Student: A serine at the start of a helix marks this site on bacterial acyl carrier protein, with a hydrophobic patch beside it and charged residues around the rim. I want to understand what a nanobody needs there.

The target sequence is: MSTSDTVRSILVSKVYVEVPINEMDDDAGLRDDFGVDSLGFVELRAQLEDTFGIEIEDDDFNADNFSTIANIVGYVDRVKNGDAVGAPSTAQNT

The starting nanobody is: QVQLVESGGGLVQVGGSLRLSCVVSGSDGKFLIVGWYRQAPGKRREMVADILMTWFENYAGSVKGRFTISRDNAKKTSYLQMNNVKPEDTGVYYCRLLSRGSYWGQGTQVTVSS

Structure prediction before any mutation:
Amino acid sequence: MSTSDTVRSILVSKVYVEVPINEMDDDAGLRDDFGVDSLGFVELRAQLEDTFGIEIEDDDFNADNFSTIANIVGYVDRVKNGDAVGAPSTAQNT
Amino acid sequence: QVQLVESGGGLVQVGGSLRLSCVVSGSDGKFLIVGWYRQAPGKRREMVADILMTWFENYAGSVKGRFTISRDNAKKTSYLQMNNVKPEDTGVYYCRLLSRGSYWGQGTQVTVSS
């Protein structure tokens, strides 16, 4: 199961986003388009840590990493590959 | 042992301003949500504002545009800036912390006089 598939599953089953998985655009906003509130983001963080066996530092729990599914997937993949937590930016140079 | 202490309450005239502070001592984990609630006599405690970390703020409709929540992680302190206060803002203001547990301060009285 891909990181993206797992994130979508968490959003539906643990955060209770009402958007069907097959309608979740990777670039849609979790807050504005999926209706995730403060408690939903806290639950999401906890579920990502538990499911992927990672520790998400406070400095990484921010809009840059958590605004969209694509942001979350990129963050999780960087952390799983041993990149420094809290400094993910070098891979984003285009 | 986690404790929350509110300060800055008092008497304020209608249209005036007041700044509340909430200092957190101790820790049982990461400070995830800091919020401010209020309770007028004979009414239920209601949410006024909360902030997720330092980036996601929410406000009750009745205070939007007049109140601002903020947080200083280094000082373990939350602030509620109350501007253009109205008589309906009168009540006891409580800070709340969600970390591993859910904690409340003892409250600070705000009284808006005309």
């Amino acid at each position: 199961m891909s990181t993206s598939d797992t994130v979508r599953s968490i959003l539906v089953s643990k955060v209770y986003v009402e958007v069907p998985i097959n309608e979740m655009d990777d670039d849609a906003g979790l807050r504005d388009d999926f209706g995730v509130d403060s408690l939903g983001f806290v639950e999401l963080r906890a579920q990502l840590e538990d499911t992927f066996g990672i520790e998400i530092e406070d400095d990484d729990f921010n809009a840059d990493n958590f605004s969209t599914i694509a942001n979350i997937v990129g963050y999780v993949d960087r952390v799983k590959n041993g990149d420094a937590v809290g400094a993910p930016s070098t891979a984003q140079n285009t | 042992q986690v404790q929350l202490v509110e300060s800055g309450g008092g008497l304020v005239q209608v249209g005036g301003s007041l700044r509340l502070s909430c200092v957190v001592s101790g820790s049982d984990g990461k400070f995830l949500i800091v919020g401010w609630y209020r309770q007028a006599p004979g009414k239920r405690r209601e949410m006024v504002a909360d902030i997720l970390m330092t980036w996601f703020e929410n406000y009750a409709g009745s205070v939007k545009g007049r109140f601002t929540i903020s947080r200083d992680n280094a000082k373990k302190t939350s602030y509620l800036q109350m501007n253009n206060v109205k008589p309906e803002d009168t009540g006891v203001y409580y800070c709340r912390l969600l970390s591993r547990g859910s904690y409340w301060g003892q409250g600070t009285q705000v009284t808006v006089s005309s």

Tutor: The structures are predictions, and every verdict on binding is computed from them rather than measured. Numbering runs sequentially along each chain, not by an antibody scheme. Replacements are always in the binder, each made on the best design so far and judged against it.

Student: In CDR2, the binder's Asn58 hydrogen-bonds to that serine, target Ser38. What does Asn58→Arg do?

Tutor: The design ranks worse, and the model cannot place it reliably. Target Arg31 is in this part of the site, so a long, positive side chain may be unwelcome.

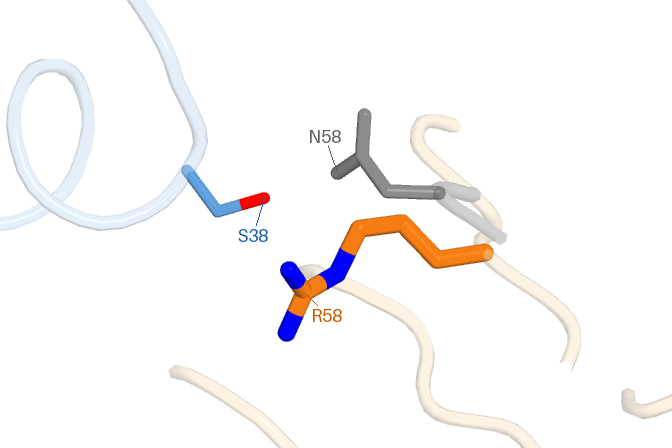
Asn58→Arg beside target Ser38, with the old side chain gray, the new one orange and the target residue blue. The close-ups each come from a single predicted structure, whose polar contacts are dashed; the description keeps to bonds found in a majority of the models.

Student: What about Leu32→Pro, Ile33→Arg and Asp50→Lys together? Ile33 rests on target Ser38, Leu39 and Val42, while Leu32 grazes target Val42 and Arg45, and Asp50 just reaches Ser38.

Tutor: Computed binding goes down, with no dependable pose. A charge against the hydrophobic patch could be costly, but so could a proline in the loop or the charge reversal at position 50.

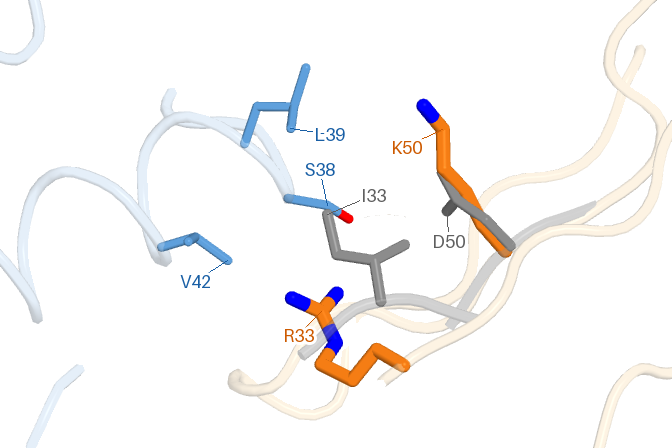
Ile33→Arg and Asp50→Lys, laid onto the earlier design's pose, with target Ser38, Leu39 and Val42.

Student: And Ile33→Leu alone, in CDR1, where isoleucine meets those same target residues, Ser38, Leu39 and Val42?

Tutor: This one is more likely to bind, by the model, and becomes the best design so far. Leucine keeps the same partners. Elsewhere, binder Leu32 settles against target Arg45, binder Trp55 reaches target Phe66, and binder Arg100 forms a salt bridge with target Glu49, though Trp55 loses a hydrogen bond and binder Leu52 leaves Ser38. Moving the side chain's branch away from the backbone may let the whole face seat better.

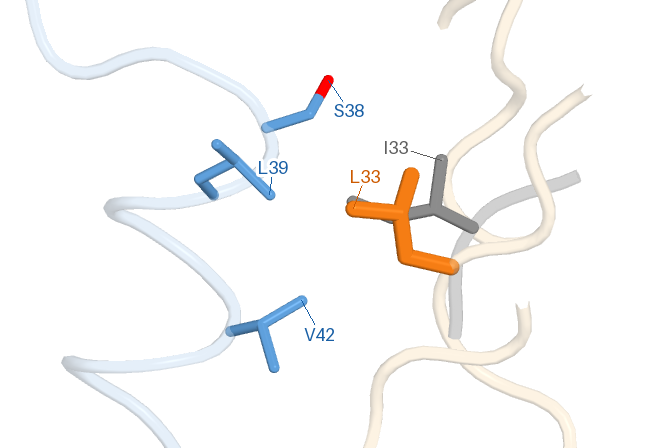
Ile33→Leu with target Ser38, Leu39 and Val42.

Student: Suppose Leu33→Ile reverses that, along with Phe56→Trp. Phe56, in CDR2, lies against target Arg31, Ser38 and Phe41.

Tutor: The pair ranks far worse and has no trustworthy pose. The reversal presumably gives back the earlier gain, and the larger ring may add crowding, but its share is not isolated.

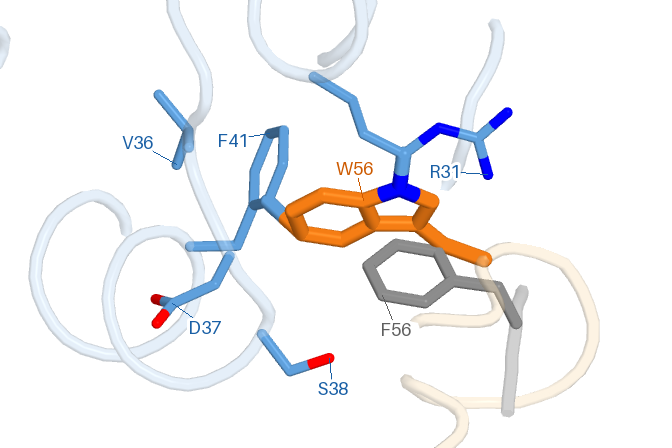
Phe56→Trp with target Arg31, Asp37, Ser38 and Phe41.

Student: Binder Leu52, also in CDR2, touches the rings of target Phe41 and Phe61. How does Leu52→Asn fare?

Tutor: Computed binding drops sharply, and no clear docking emerges. Asparagine is close to leucine in size, so the likely problem is a polar amide giving up water to sit against nonpolar rings.

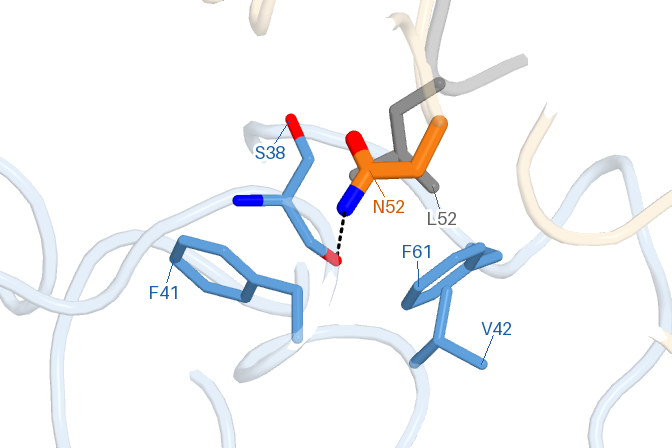
Leu52→Asn with target Ser38, Phe41, Val42 and Phe61.

Student: What happens with Asp50→His? That CDR2 aspartate only brushes target Ser38.

Tutor: The model finds it much less likely to bind and cannot settle on a pose. So light a contact does not explain the loss, though the ring's bulk or the missing charge may matter.

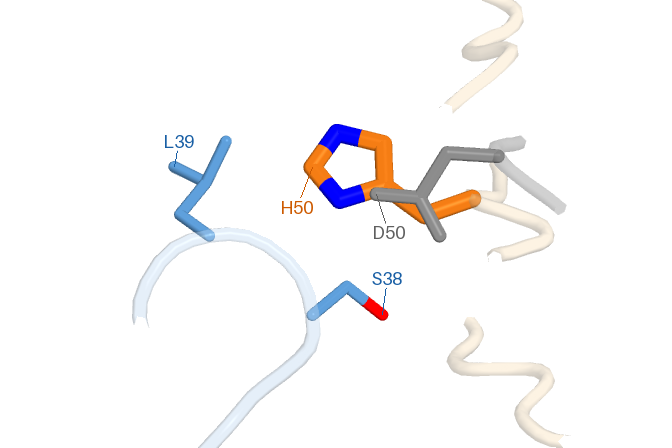
Asp50→His with target Ser38 and Leu39.

Student: In CDR1, Lys30 makes a salt bridge with target Glu55 but sits near the positive target Arg45. What of Lys30→Ser?

Tutor: The ranking is essentially unchanged, so lysine stays. Ser30 hydrogen-bonds to target Asp58, while binder Arg100 loses a salt bridge to target Asp50 and comes near Arg45. The gains and losses plausibly cancel.

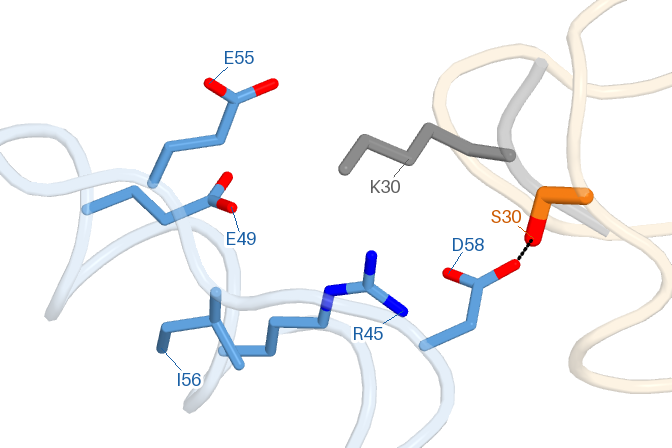
Lys30→Ser with target Arg45, Glu55 and Asp58.

Student: Now Lys30→Ser comes with Leu33→His and Asn58→Asp. Lys30 has those same neighbours, Leu33 covers target Ser38, Leu39 and Val42, and Asn58 hydrogen-bonds to Ser38.

Tutor: Computed binding goes up, and all three carry forward. Ser30 hydrogen-bonds to target Arg45 and Asp58, His33 keeps leucine's partners, and the binder's new Asp58 forms a salt bridge with target Arg31. That charge pairing is an attractive explanation, since arginine at binder position 58 ranks worse, but the aspartate is not tested alone.

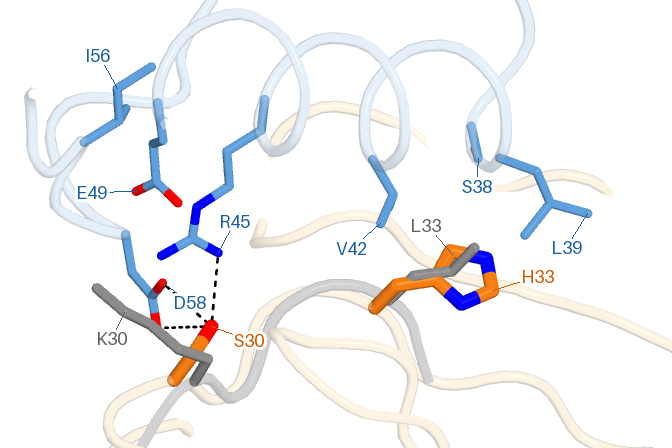
Leu33→His and Lys30→Ser with target Ser38, Leu39, Val42, Arg45 and Asp58.

Student: Take His33→Val, Phe56→Gln and Arg100→Lys. His33 lies on target Ser38, Leu39 and Val42, and Phe56 on target Arg31, Ser38 and Phe41. Arg100, in CDR3, pairs with target Glu49 and hydrogen-bonds to the backbone of target Ile56.

Tutor: That design ranks much worse. Val33 reaches only Ser38, Gln56 keeps Arg31 and Phe41 but loses Ser38, and Lys100 finds no lasting partner. Thinner hydrophobic cover and the loss of arginine's polar contacts probably both contribute.

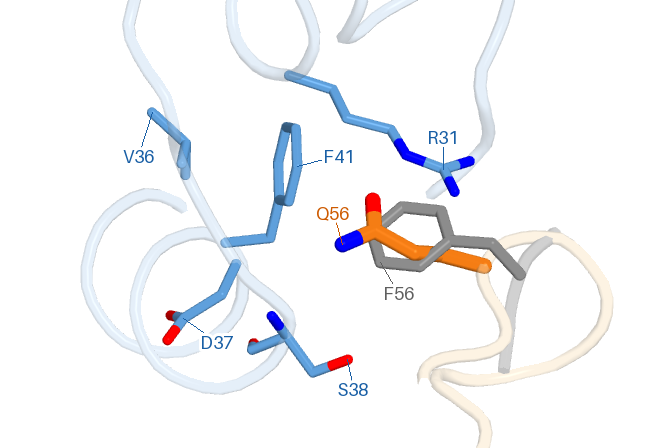
Phe56→Gln with target Arg31, Asp37, Ser38 and Phe41.

Student: Leu52 now contacts target Ser38, Phe41 and Phe61. What does Leu52→Tyr do among those rings?

Tutor: It makes the design far less likely to bind, by the model, and leaves its placement uncertain. Aromatic neighbours do not guarantee room for another ring, and tyrosine is probably too large here.

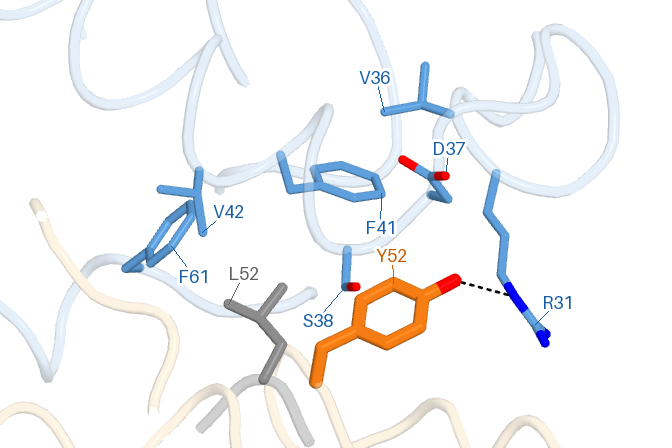
Leu52→Tyr with target Ser38, Phe41, Val42 and Phe61.

Student: How about Phe31→Leu with Leu32→Val in CDR1? The backbone of Phe31 hydrogen-bonds to target Asp58, and Leu32 leans on target Val42, Arg45 and Phe61.

Tutor: Computed binding rises greatly, making this the best design so far. Leu31 has no stable target contact and Val32 keeps only Phe61, but binder Ser30 now nestles against target Asp58 and adds a backbone hydrogen bond to it. Smaller side chains may let the loop sit more comfortably. The contacts do not account for so large a gain, and neither replacement can take the credit alone.

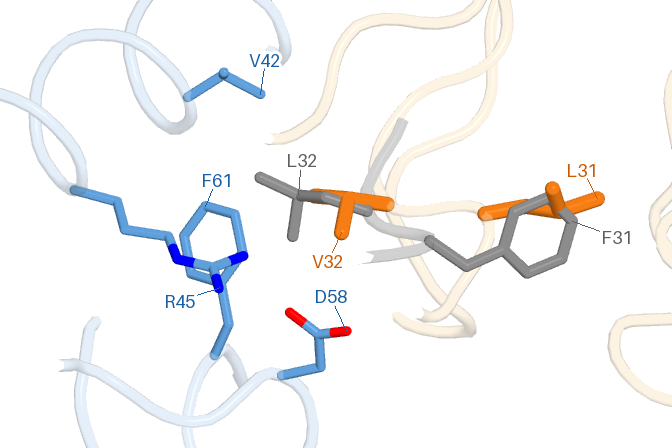
Leu32→Val and Phe31→Leu with target Val42, Arg45, Asp58 and Phe61.

Student: Consider His33→Val, Leu98→Arg and Arg100→Gln. His33 covers its usual patch and now hydrogen-bonds to target Ser38. In CDR3, Leu98 touches target Val42, and Arg100 holds target Glu49 and Ile56.

Tutor: The result ranks far worse, without a credible pose. Binder positions 33 and 98 both meet Val42, so shrinking one and charging the other may spoil that nonpolar contact. Glutamine also cannot form a salt bridge.

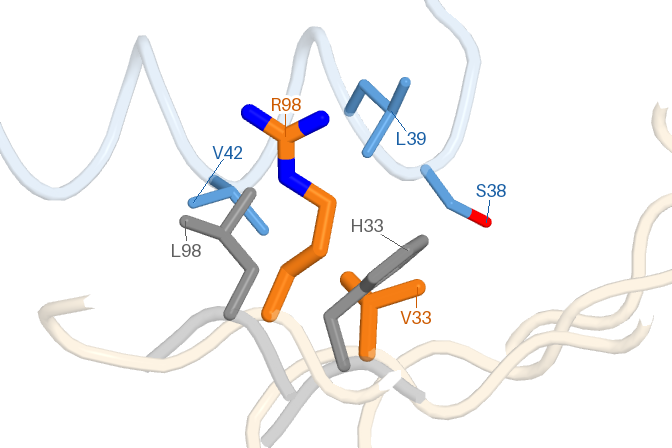
His33→Val and Leu98→Arg with target Ser38, Leu39 and Val42.

Student: And Met53→Gly, Trp55→Ile and Arg100→Gly? In CDR2, Met53 touches target Asp58, and Trp55 spreads over target Phe41, Asn62, Ala63 and Phe66. Arg100 still pairs with target Glu49.

Tutor: Computed binding falls steeply, and the model offers no firm arrangement. Isoleucine is unlikely to cover what tryptophan's broad ring does, and the glycines remove side chains while probably loosening the loops. Any of these could dominate.

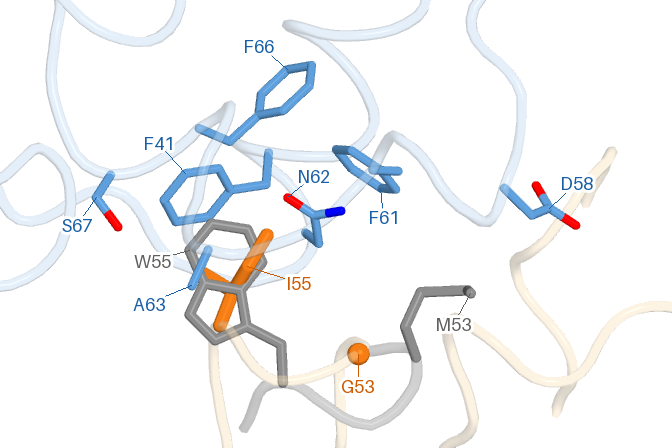
Trp55→Ile and Met53→Gly with target Phe41, Asp58, Asn62, Ala63 and Phe66.

Student: What about Leu52→Phe with Arg100→Asp? Leu52 sits against target Ser38, Phe41 and Phe61, and Arg100 is near both Arg45 and Glu49 of the target.

Tutor: By the model, binding is much less likely, and the pose is unresolved. Phenylalanine may crowd the site as tyrosine seems to. Aspartate might suit Arg45, but it would be expected to repel Glu49.

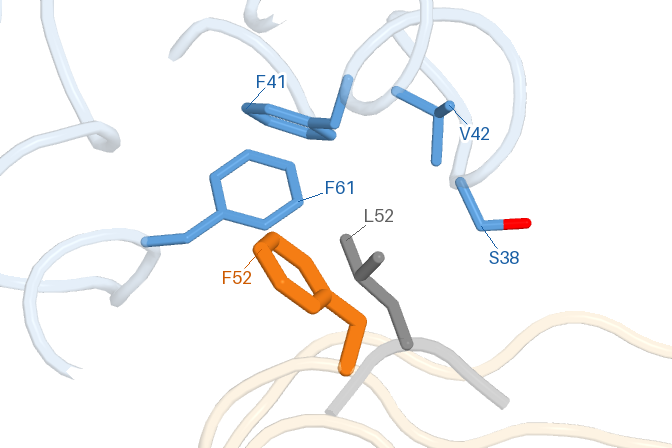
Leu52→Phe with target Ser38, Phe41, Val42 and Phe61.

Student: His33 hydrogen-bonds to target Ser38 and also touches Leu39 and Val42. What does His33→Leu do alone?

Tutor: It ranks better and is kept. Leu33 gives up the hydrogen bond but covers the same residues. Binder Glu57 gains a backbone hydrogen bond to target Arg31, while binder Met47 loses touch with Leu39. A nonpolar fit seems worth more here than the polar bond, which suggests histidine was a passenger when it came in.

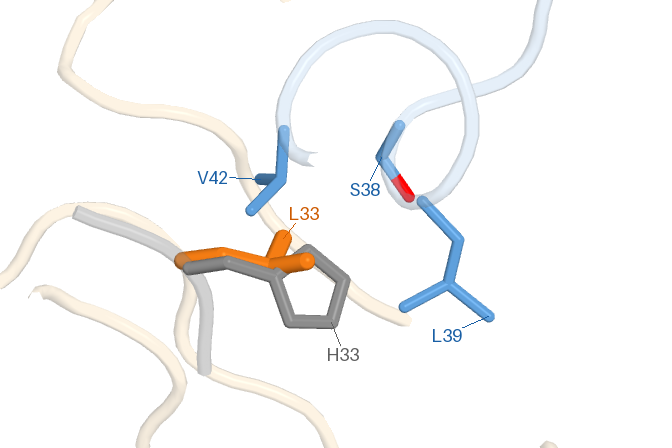
His33→Leu with target Ser38, Leu39 and Val42.

Student: Binder Asp50 now hydrogen-bonds to target Ser38. How does Asp50→Asn compare?

Tutor: Computed binding goes down a long way. Asn50 keeps the hydrogen bond, yet the salt bridges from binder Asp58 to target Arg31 and from binder Arg100 to target Glu49 disappear, while binder Trp55 gains contact with target Phe61. With the shape nearly unchanged, the negative charge may be what helps hold the binder in position.

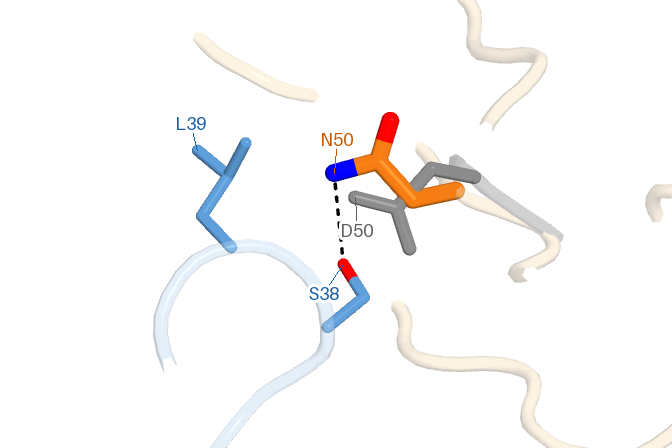
Asp50→Asn with target Ser38 and Leu39.

Student: What follows from Ser30→Gly, Leu33→Phe and Asp58→Phe? Ser30 hydrogen-bonds to target Asp58, and Leu33 covers target Ser38, Leu39 and Val42. The binder's own Asp58 engages target Arg31 and the backbone of Ser38.

Tutor: Together they rank far worse. Phe33 retains leucine's partners, but neither Gly30 nor Phe58 holds on to the target. The lost polar contacts are a likely cause, though the bigger ring at position 33 may contribute.

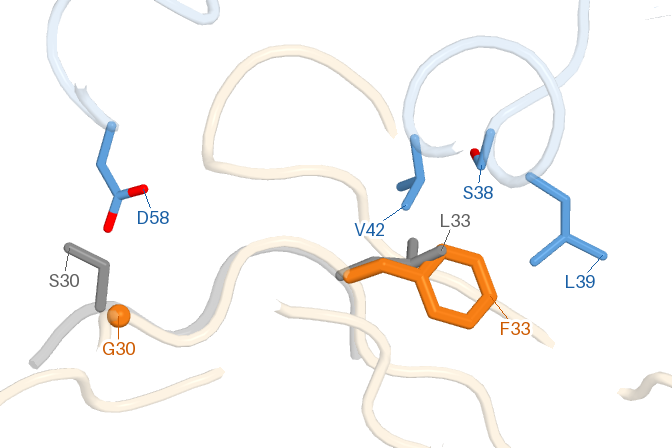
Leu33→Phe and Ser30→Gly with target Ser38, Leu39, Val42 and Asp58.

Student: And Leu52→Ile with Phe56→Arg? Both old residues touch target Ser38 and Phe41, with Leu52 also on target Phe61 and Phe56 on target Arg31.

Tutor: This design is far less likely to bind, by the model. Ile52 keeps the same partners, whereas Arg56 leaves Ser38 and Phe41 and puts its positive charge beside Arg31. That points toward the arginine, without clearing the isoleucine.

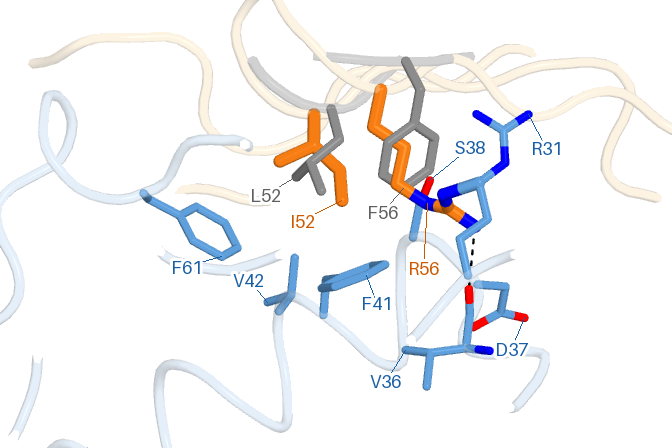
Phe56→Arg and Leu52→Ile with target Arg31, Ser38, Phe41 and Phe61.

Student: What does Asp50→Ser do, given the aspartate's hydrogen bond to target Ser38?

Tutor: It ranks worse, so aspartate stays. Ser50 makes that hydrogen bond too, leaving the drop unexplained by contacts. Histidine, asparagine and serine all lack the negative charge, which may be the common cause.

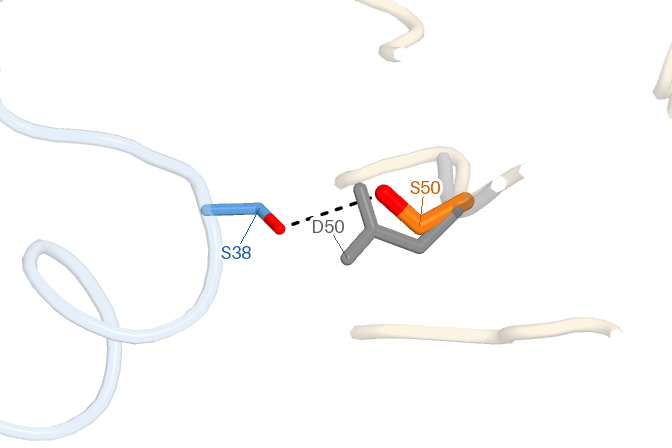
Asp50→Ser with target Ser38.

Student: Which design comes out best overall?

Tutor: The one carrying Lys30→Ser, Phe31→Leu, Leu32→Val, Ile33→Leu and Asn58→Asp. It ranks far better than the start, and its interface is predicted with confidence.

Its sequence is: QVQLVESGGGLVQVGGSLRLSCVVSGSDGSLVLVGWYRQAPGKRREMVADILMTWFEDYAGSVKGRFTISRDNAKKTSYLQMNNVKPEDTGVYYCRLLSRGSYWGQGTQVTVSS

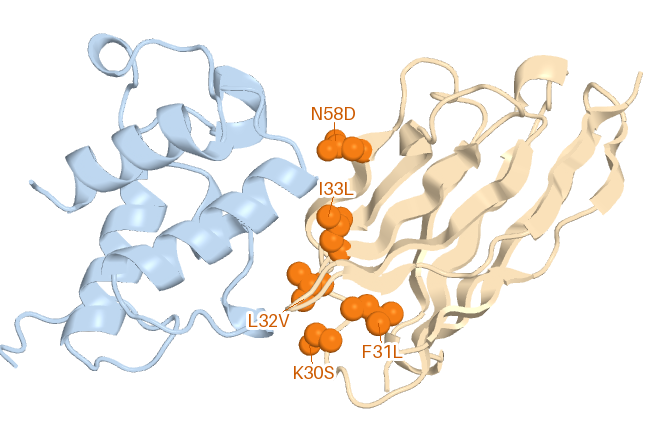
The whole final complex, with the target pale blue, the binder pale orange and the side chains that differ from the start as orange spheres.

Student: So what does this target want from a binder?

Tutor: The predictions favor a closely fitted nonpolar centre: binder Leu33 over target Leu39 and Val42, and binder Leu52 against target Phe41 and Phe61. The binder's aromatic Trp55 and Phe56 and its Leu98 extend that cover, though they are only ever replaced in combinations.

Around the centre, they favor binder Asp50 at target Ser38 and, on less direct evidence, binder Asp58 facing target Arg31 and binder Arg100 reaching target Glu49. In CDR1, they favor the smaller Leu31 and Val32 as a pair, with Ser30 against target Asp58.

They disfavor polar or bulky residues at binder position 52, and losing the acid at 50 even when its hydrogen bond survives. Designs that put arginine near target Arg31 or against the hydrophobic patch also rank worse.